# Fitting a nanobody to a DUF6894 protein

An arginine projects from a helix of the target, a DUF6894 domain-containing protein from Sphingomonadales, and meets two aspartates of a nanobody. Every structure here is a prediction, and every effect on binding is judged from those models rather than measured.

Target sequence: MPHFHFHVSNGTGETRDEEGVDLPDLDAAHARALSGIRSILREELGRGVLDFGGMIRITDPQGRLVREVPFDSAVEVRRSGRPR

Starting nanobody: QVQLVESGGGLVQPGGSLRLSCAASGFPPGRFAELDLGWFRQAPGQGLEAVAAISGAGGSTYYADSVKGRFTISRDNSKNTLYLQMNSLRAEDTAVYYCAALTDDDEGSPILNLYWGQGTLVTVSS

Predicted starting complex, target first:
Amino acid sequence: MPHFHFHVSNGTGETRDEEGVDLPDLDAAHARALSGIRSILREELGRGVLDFGGMIRITDPQGRLVREVPFDSAVEVRRSGRPR
Amino acid sequence: QVQLVESGGGLVQPGGSLRLSCAASGFPPGRFAELDLGWFRQAPGQGLEAVAAISGAGGSTYYADSVKGRFTISRDNSKNTLYLQMNSLRAEDTAVYYCAALTDDDEGSPILNLYWGQGTLVTVSS
């Protein structure tokens, strides 16, 4: 099973994932990155932060970039219409 | 179909009080109680500022330093409504106030939805 690392970056720096995790393929890794972003954004809202400028960088064990998953790809912004 | 509608804004003198409401509709039954909710504000020519937040799980609250002790966030899950009680109002509290809700997609997608209301204007002026 391929091994992936999930490094989180935002305006304050990078949090590295030194342990990594075994996942079946890159689609599974991408889904895990989205789940991680969801948790981060929910926790950030609880601290009064809505910052979509970060990303998770998925790497292989040699540190080679496999995919970047921006925070804003994990959220849809919806504005309510209002009656006139 | 989901809507967030703010109300309760208006003109008030410094030292006065207002209570803002955010009525939510269009969520599946029970979903409102799970929402992470917040109030944000934007003064003319300024960026968006977080005011207060309340989590769905456990009801933990957050307040910006500028409003601590003066503002209280609360929710009524039976009415699908978020509130902001604003006391001891100051001129710098003048802004359009928006409620926001962050939740999972109704269709089970891994994508979060961030819903915004259209805002309610609060003007604090002597």
């Amino acid at each position: 099973m391929p091994h992936f690392h999930f490094h989180v970056s935002n305006g304050t720096g990078e949090t590295r994932d030194e342990e990594g995790v075994d996942l079946p393929d890159l689609d599974a890794a991408h889904a895990r990155a989205l789940s991680g972003i969801r948790s981060i954004l929910r926790e950030e809202l609880g601290r009064g932060v809505l910052d979509f400028g970060g990303m998770i960088r998925i790497t292989d064990p040699q540190g080679r970039l496999v995919r970047e998953v921006p925070f804003d790809s994990a959220v849809e912004v919806r504005r309510s219409g209002r009656p006139r | 179909q989901v809507q967030l509608v703010e109300s309760g804004g208006g003109l008030v003198q410094p030292g006065g009080s207002l209570r803002l409401s955010c009525a939510a509709s269009g969520f599946p039954p029970g979903r409102f109680a799970e929402l992470d909710l917040g109030w944000f504000r934007q003064a003319p020519g300024q960026g968006l500022e977080a005011v207060a937040a309340i989590s769905g799980a456990g009801g933990s609250t957050y307040y910006a330093d500028s409003v601590k002790g003066r503002f209280t966030i609360s929710r009524d899950n039976s009415k699908n409504t978020l509130y902001l009680q604003m006391n001891s109002l100051r001129a710098e509290d003048t802004a359009v106030y928006y409620c926001a809700a962050l939740t999972d997609d109704d269709e089970g997608s891994p994508i979060l939805n961030l819903y915004w209301g259209q805002g309610t204007l609060v003007t604090v002026s002597s």

Numbering is sequential along each chain and follows no antibody scheme. The arginine is the target's Arg42, flanked on its helix by Arg38 and Leu45. Nearby, the nanobody's CDR3 loop pairs backbone to backbone with the target strand carrying Glu76 and Arg78. Each step mutates the current lead, meaning the best nanobody so far.

## Step 1: methionine in place of Ser55

Problem: Ser55, in CDR2, has no lasting contact with the target. What does a longer, nonpolar side chain do?

Solution: Predicted affinity increases, and the mutation is kept. Met55 reaches the target's Leu45 and Gly46, probably covering surface that serine leaves exposed, although the binder's Leu102 loses touch with target Leu41.

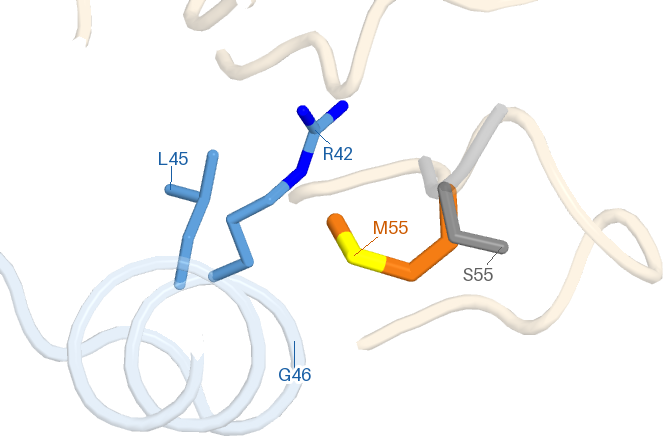
Methionine (orange) in place of Ser55 (gray), with target Arg42, Leu45 and Gly46 in blue. The close-ups each come from a single predicted structure, whose polar contacts are dashed; the text follows the consensus of the predictions, so the two can differ.

## Step 2: serine in place of Ala53

Problem: Ala53, in CDR2, rests against target Leu45. Does adding a hydroxyl matter?

Solution: Predicted affinity is about the same, so alanine stays. Serine keeps the contact and hydrogen-bonds to Leu45's backbone, perhaps only repaying the cost of shedding water.

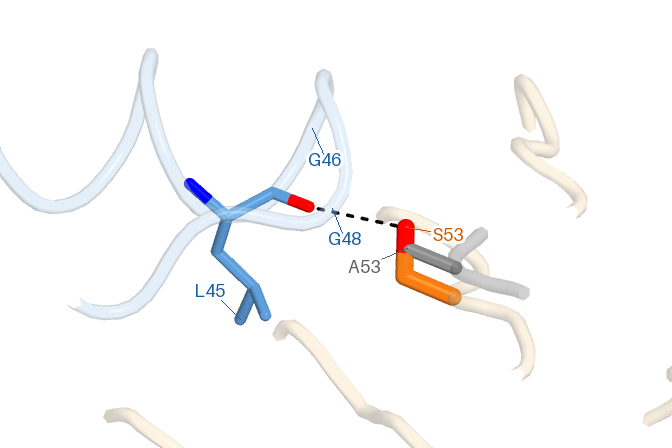
Serine in place of Ala53, with target Leu45, Gly46 and Gly48.

## Step 3: serine in place of Asp105, glycine in place of Pro110

Problem: In CDR3, Asp105 has no regular target partner, while Pro110 touches target Leu34 and makes a backbone hydrogen bond to Arg38. How does replacing both fare?

Solution: The variant scores above the current lead and succeeds it. Ser105 remains unengaged, and Gly110 only grazes target Leu34, Arg38 and Ala74. These contacts do not explain the gain, and neither mutation can be credited alone.

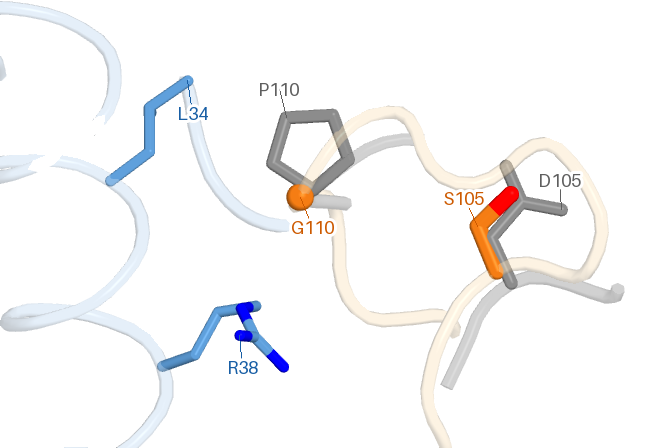
Serine in place of Asp105 and glycine in place of Pro110, with target Leu34 and Arg38.

## Step 4: isoleucine in place of Leu102

Problem: Leu102, in CDR3, lies against target Arg42 and Leu45, and its backbone hydrogen-bonds to Arg42. What does its isomer do?

Solution: Predicted affinity falls sharply, and leucine stays. The complex cannot be modelled reliably, so it is only a guess that branching nearer the backbone fits poorly.

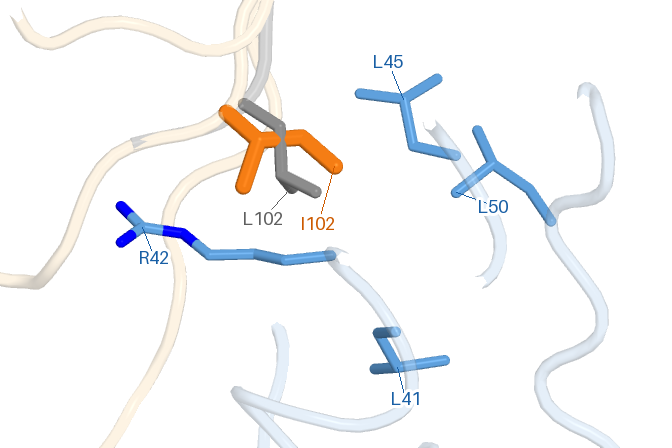
Isoleucine in place of Leu102, with target Leu41, Arg42, Leu45 and Leu50.

## Step 5: threonine in place of Asp36

Problem: Asp36, in CDR1, forms a salt bridge with target Arg42. What follows when it becomes neutral?

Solution: The variant is predicted to bind far worse and is set aside. Thr36 touches target Leu45 and the binder's Ala53 reaches target Gly46, but the bridge is gone. The binder's Glu34 and Leu112 also release Arg42, and Met55 leaves Leu45. The charge pair likely steadies this whole patch.

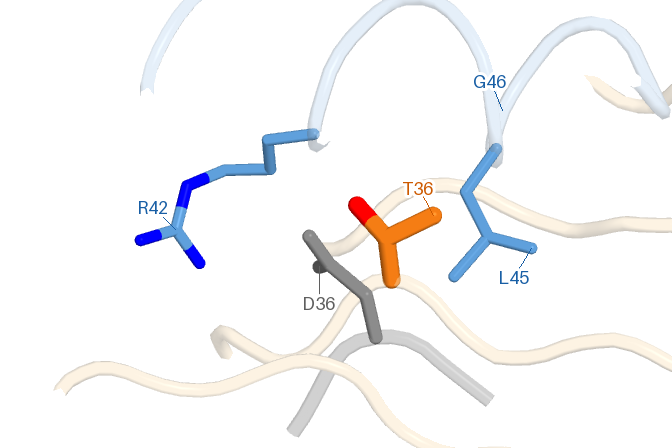
Threonine in place of Asp36, with target Arg42, Leu45 and Gly46.

## Step 6: arginines in place of Gly110 and Ile111

Problem: Gly110 skims target Leu34, Arg38 and Ala74, while Ile111 covers Ala74, Val75 and Glu76. How do two long, positive side chains compare?

Solution: Predicted affinity decreases steeply, and neither is kept. Arg110 meets target Leu34, while Arg111 touches Ala74, hydrogen-bonds to Ser73's backbone and pairs with Glu76. Yet the binder's Glu34, Leu102 and Leu112 each lose a contact with target Arg42. Added positive charge may unsettle the grip on this arginine-rich helix.

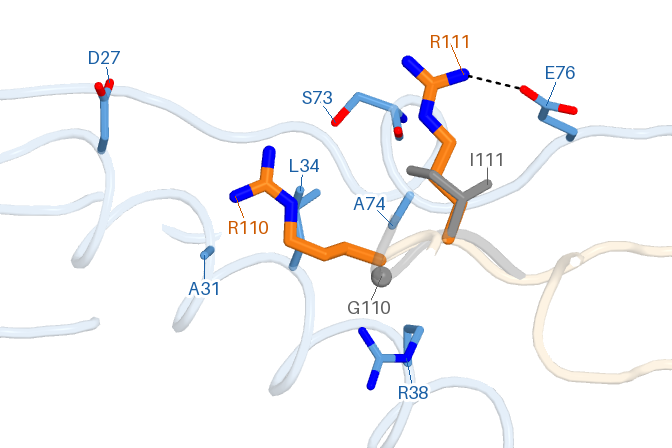
Arginines in place of Gly110 and Ile111, with target residues including Leu34, Arg38, Ser73 and Glu76.

## Step 7: histidine in place of Ile111

Problem: Ile111 lies along target Ala74, Val75 and Glu76. What does a polar ring do there?

Solution: The variant scores about level with the current lead, which stands. His111 keeps Ala74 and hydrogen-bonds to the backbone of target Ser73, plausibly offsetting the lost packing.

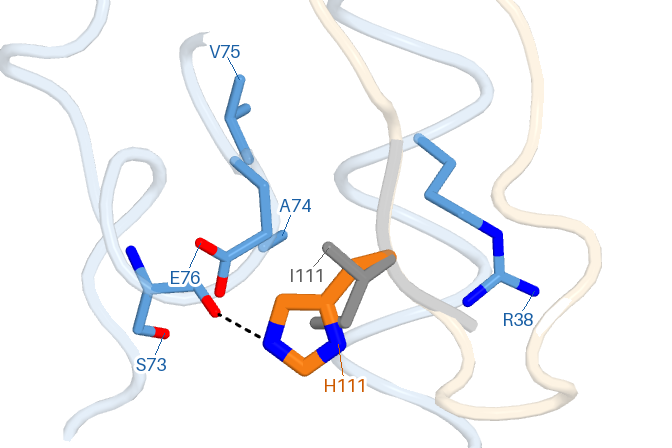
Histidine in place of Ile111, with target Arg38 and Ser73 through Glu76.

## Step 8: alanine in place of Tyr62

Problem: Tyr62, in CDR2, leans on target Arg47 and Gly48. What happens when it shrinks to a methyl group?

Solution: Predicted affinity falls a long way, so tyrosine remains. Ala62 touches only Arg47, and the binder's Glu34 and Leu102 lose hold of target Arg42. The ring probably braces the nanobody against the helix end.

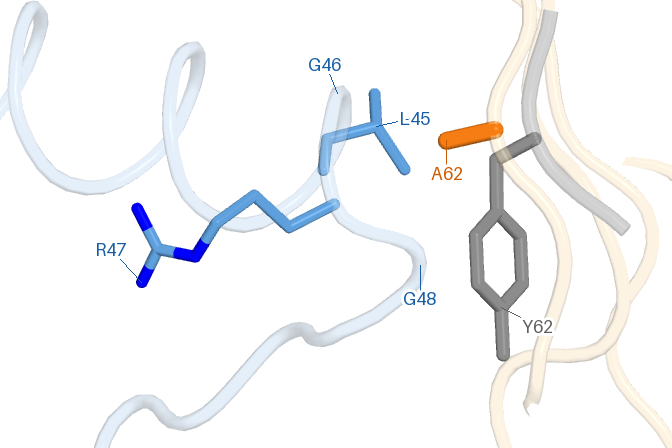
Alanine in place of Tyr62, with target Leu45 through Gly48.

## Step 9: lysine in place of Tyr115

Problem: Tyr115, in CDR3, sits against target Arg78. How does a flexible, charged side chain compare?

Solution: It scores far below the current lead and is dropped. No dependable binding arrangement emerges. An aromatic ring can stack with arginine whereas lysine would repel it, which may account for the loss.

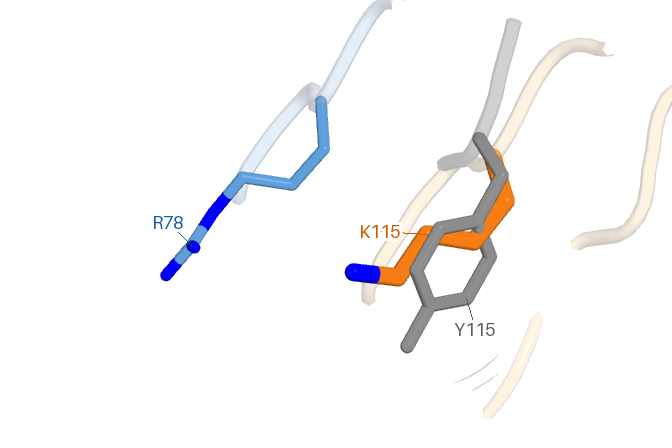
Lysine in place of Tyr115, with target Arg78.

## Step 10: alanine in place of Leu35

Problem: Leu35, in CDR1, only brushes target Arg42. What does trimming it do?

Solution: Predicted affinity rises, and Ala35 joins the current lead. Its contact with Arg42 is just as faint, so the interface offers no clear explanation.

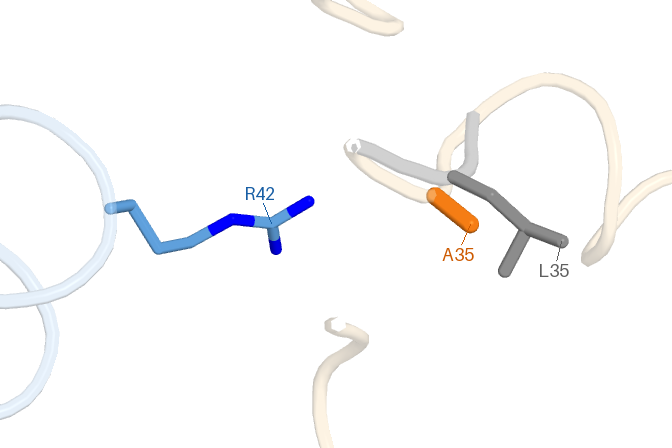
Alanine in place of Leu35, with target Arg42.

## Step 11: alanine in place of Gly56, threonine in place of Gly58

Problem: Neither CDR2 glycine consistently meets the target. What comes of giving them side chains?

Solution: Predicted affinity hardly moves, and the glycines stay. The new residues also remain clear of the target, probably why they matter little, though the binder's Ile111 slips off target Leu34.

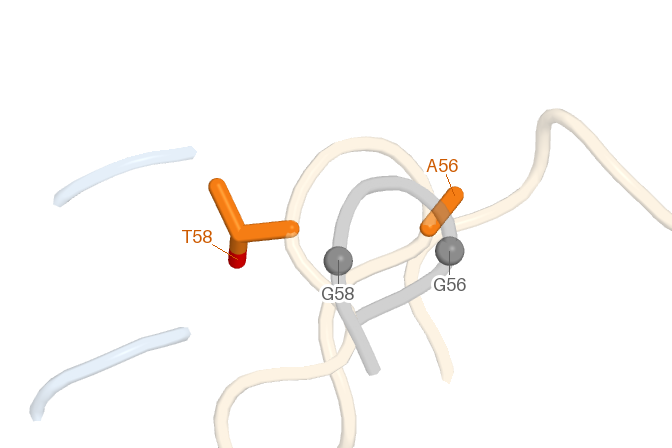
Alanine in place of Gly56 and threonine in place of Gly58, with no target residue near enough to draw.

## Step 12: glutamate in place of Ala35, methionine in place of Ser109

Problem: Ala35 lightly touches target Arg42, as CDR3's Ser109 does target Leu34. What does pairing each with an acid and a nonpolar chain, respectively, achieve?

Solution: The variant is predicted to bind much worse and is discarded. Both contacts stay marginal, while the binder's Glu34 and Leu112 lose Arg42. Position 35 may prefer a small residue, but methionine could equally be responsible.

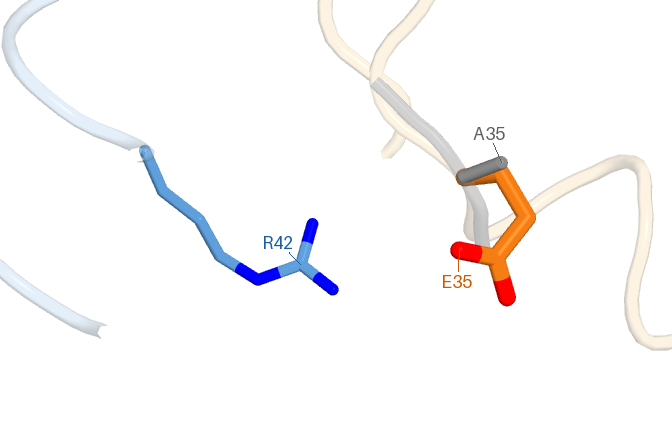
Glutamate in place of Ala35, with target Arg42.

## Step 13: isoleucine in place of Leu102, alongside Ala35

Problem: Leu102 still contacts target Arg42 and Leu45. How does isoleucine fare now that the current lead carries Ala35?

Solution: Predicted affinity decreases, and leucine is retained. Ile102 reproduces leucine's contacts, but the binder's Leu114 parts from target Leu50. The altered branching may disturb neighboring packing.

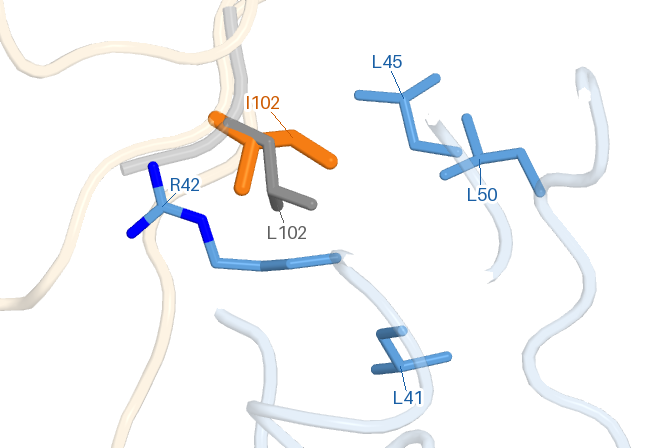
Isoleucine in place of Leu102, with target Leu41, Arg42, Leu45 and Leu50.

## Step 14: isoleucine in place of Leu102, lysine in place of Asp104

Problem: Leu102 meets target Arg42 and Leu45, and CDR3's Asp104 forms salt bridges with target Arg38 and Arg42. What if a charge reversal accompanies isoleucine?

Solution: The pair scores far below the current lead and is rejected. The nanobody's placement is too uncertain to read contacts. Lysine plausibly repels both arginines, though its effect is not isolated.

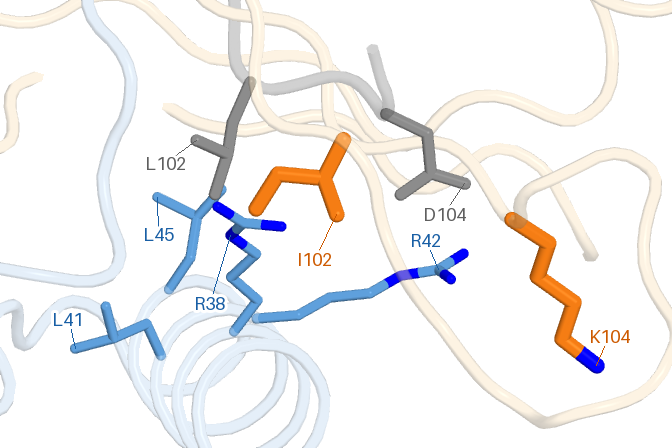
Isoleucine in place of Leu102 and lysine in place of Asp104, with target Arg38, Leu41, Arg42 and Leu45.

## Step 15: asparagine in place of Tyr62, arginine in place of Asp104

Problem: Tyr62 covers target Arg47 and Gly48, and Asp104 bridges target Arg38 and Arg42. How do a small amide and a long base compare?

Solution: Predicted affinity falls heavily, leaving the current lead unchanged. Asn62 touches target Gly46 instead, and Arg104 finds no stable partner. The binder's Gln118 gains a hydrogen bond to the backbone of target Ser80, but its Glu34, Leu102 and Leu112 each lose an Arg42 contact. Both the missing ring and the reversed charge may contribute.

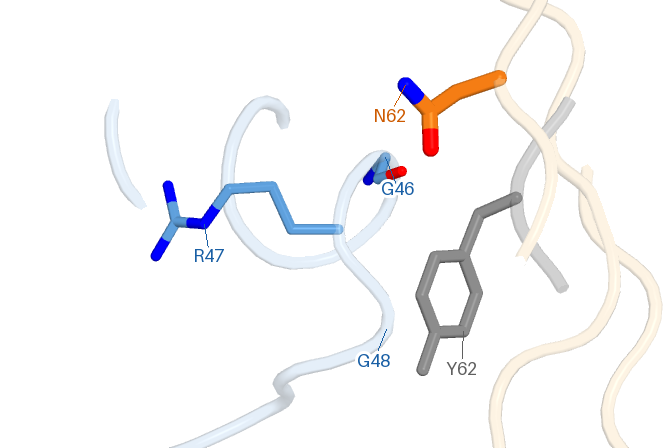
Asparagine in place of Tyr62, with target Gly46, Arg47 and Gly48.

## Step 16: phenylalanine in place of Leu102, glutamine in place of Asp104

Problem: Leu102 rests on target Arg42 and Leu45, while Asp104 pairs with Arg38 and Arg42. What do an aromatic ring and a neutral amide bring?

Solution: The variant is predicted to bind far worse and is not kept. No trustworthy model of the complex results. Crowding, lost salt bridges or both could be the cause.

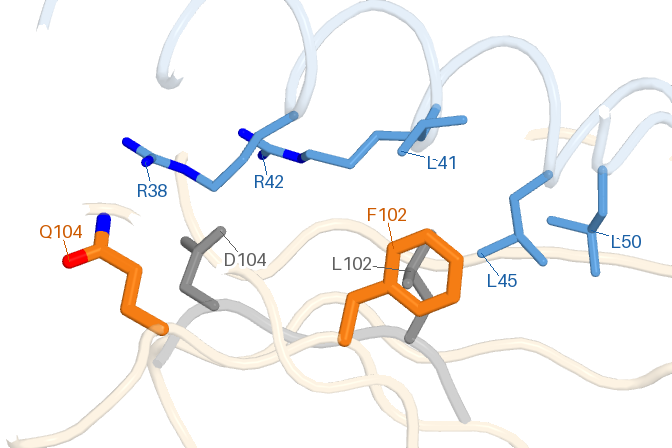
Phenylalanine in place of Leu102 and glutamine in place of Asp104, with target residues including Arg38, Arg42 and Leu45.

## The best design and what the target favors

The step 10 variant, carrying Ala35, Met55, Ser105 and Gly110, ranks highest. It is predicted to bind far better than the start, with a confidently modelled interface.

Final nanobody: QVQLVESGGGLVQPGGSLRLSCAASGFPPGRFAEADLGWFRQAPGQGLEAVAAIMGAGGSTYYADSVKGRFTISRDNSKNTLYLQMNSLRAEDTAVYYCAALTDSDEGSGILNLYWGQGTLVTVSS

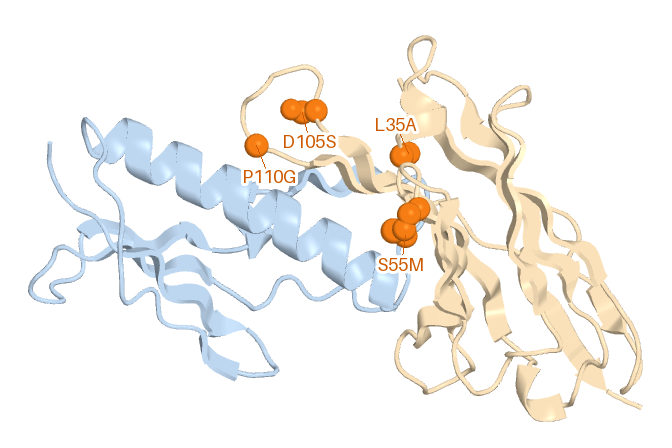
The final complex, with the target pale blue, the binder pale orange and side chains that differ from the start as orange spheres.

The predictions favor acids facing the target's helical arginines: Asp36 for Arg42, and probably Asp104 for Arg38 and Arg42, although Asp104 is never mutated alone. Around target Leu45 and the helix end, they favor leucine at binder position 102, methionine at 55 and tyrosine at 62.

Along the target strand, the binder's Leu112, Leu114 and Trp116 supply backbone hydrogen bonds and nonpolar packing, though no step varies them. Tyrosine at 115 suits target Arg78, while position 111 accepts isoleucine or histidine. Alanine at 35 and the pair of Ser105 and Gly110 are favored for less clear reasons.

The predictions argue against removing the acids, reshaping Leu102, stripping the tyrosine rings or adding positive charge to CDR3. New contacts elsewhere are unlikely to repay a loosened hold on the target's Arg42.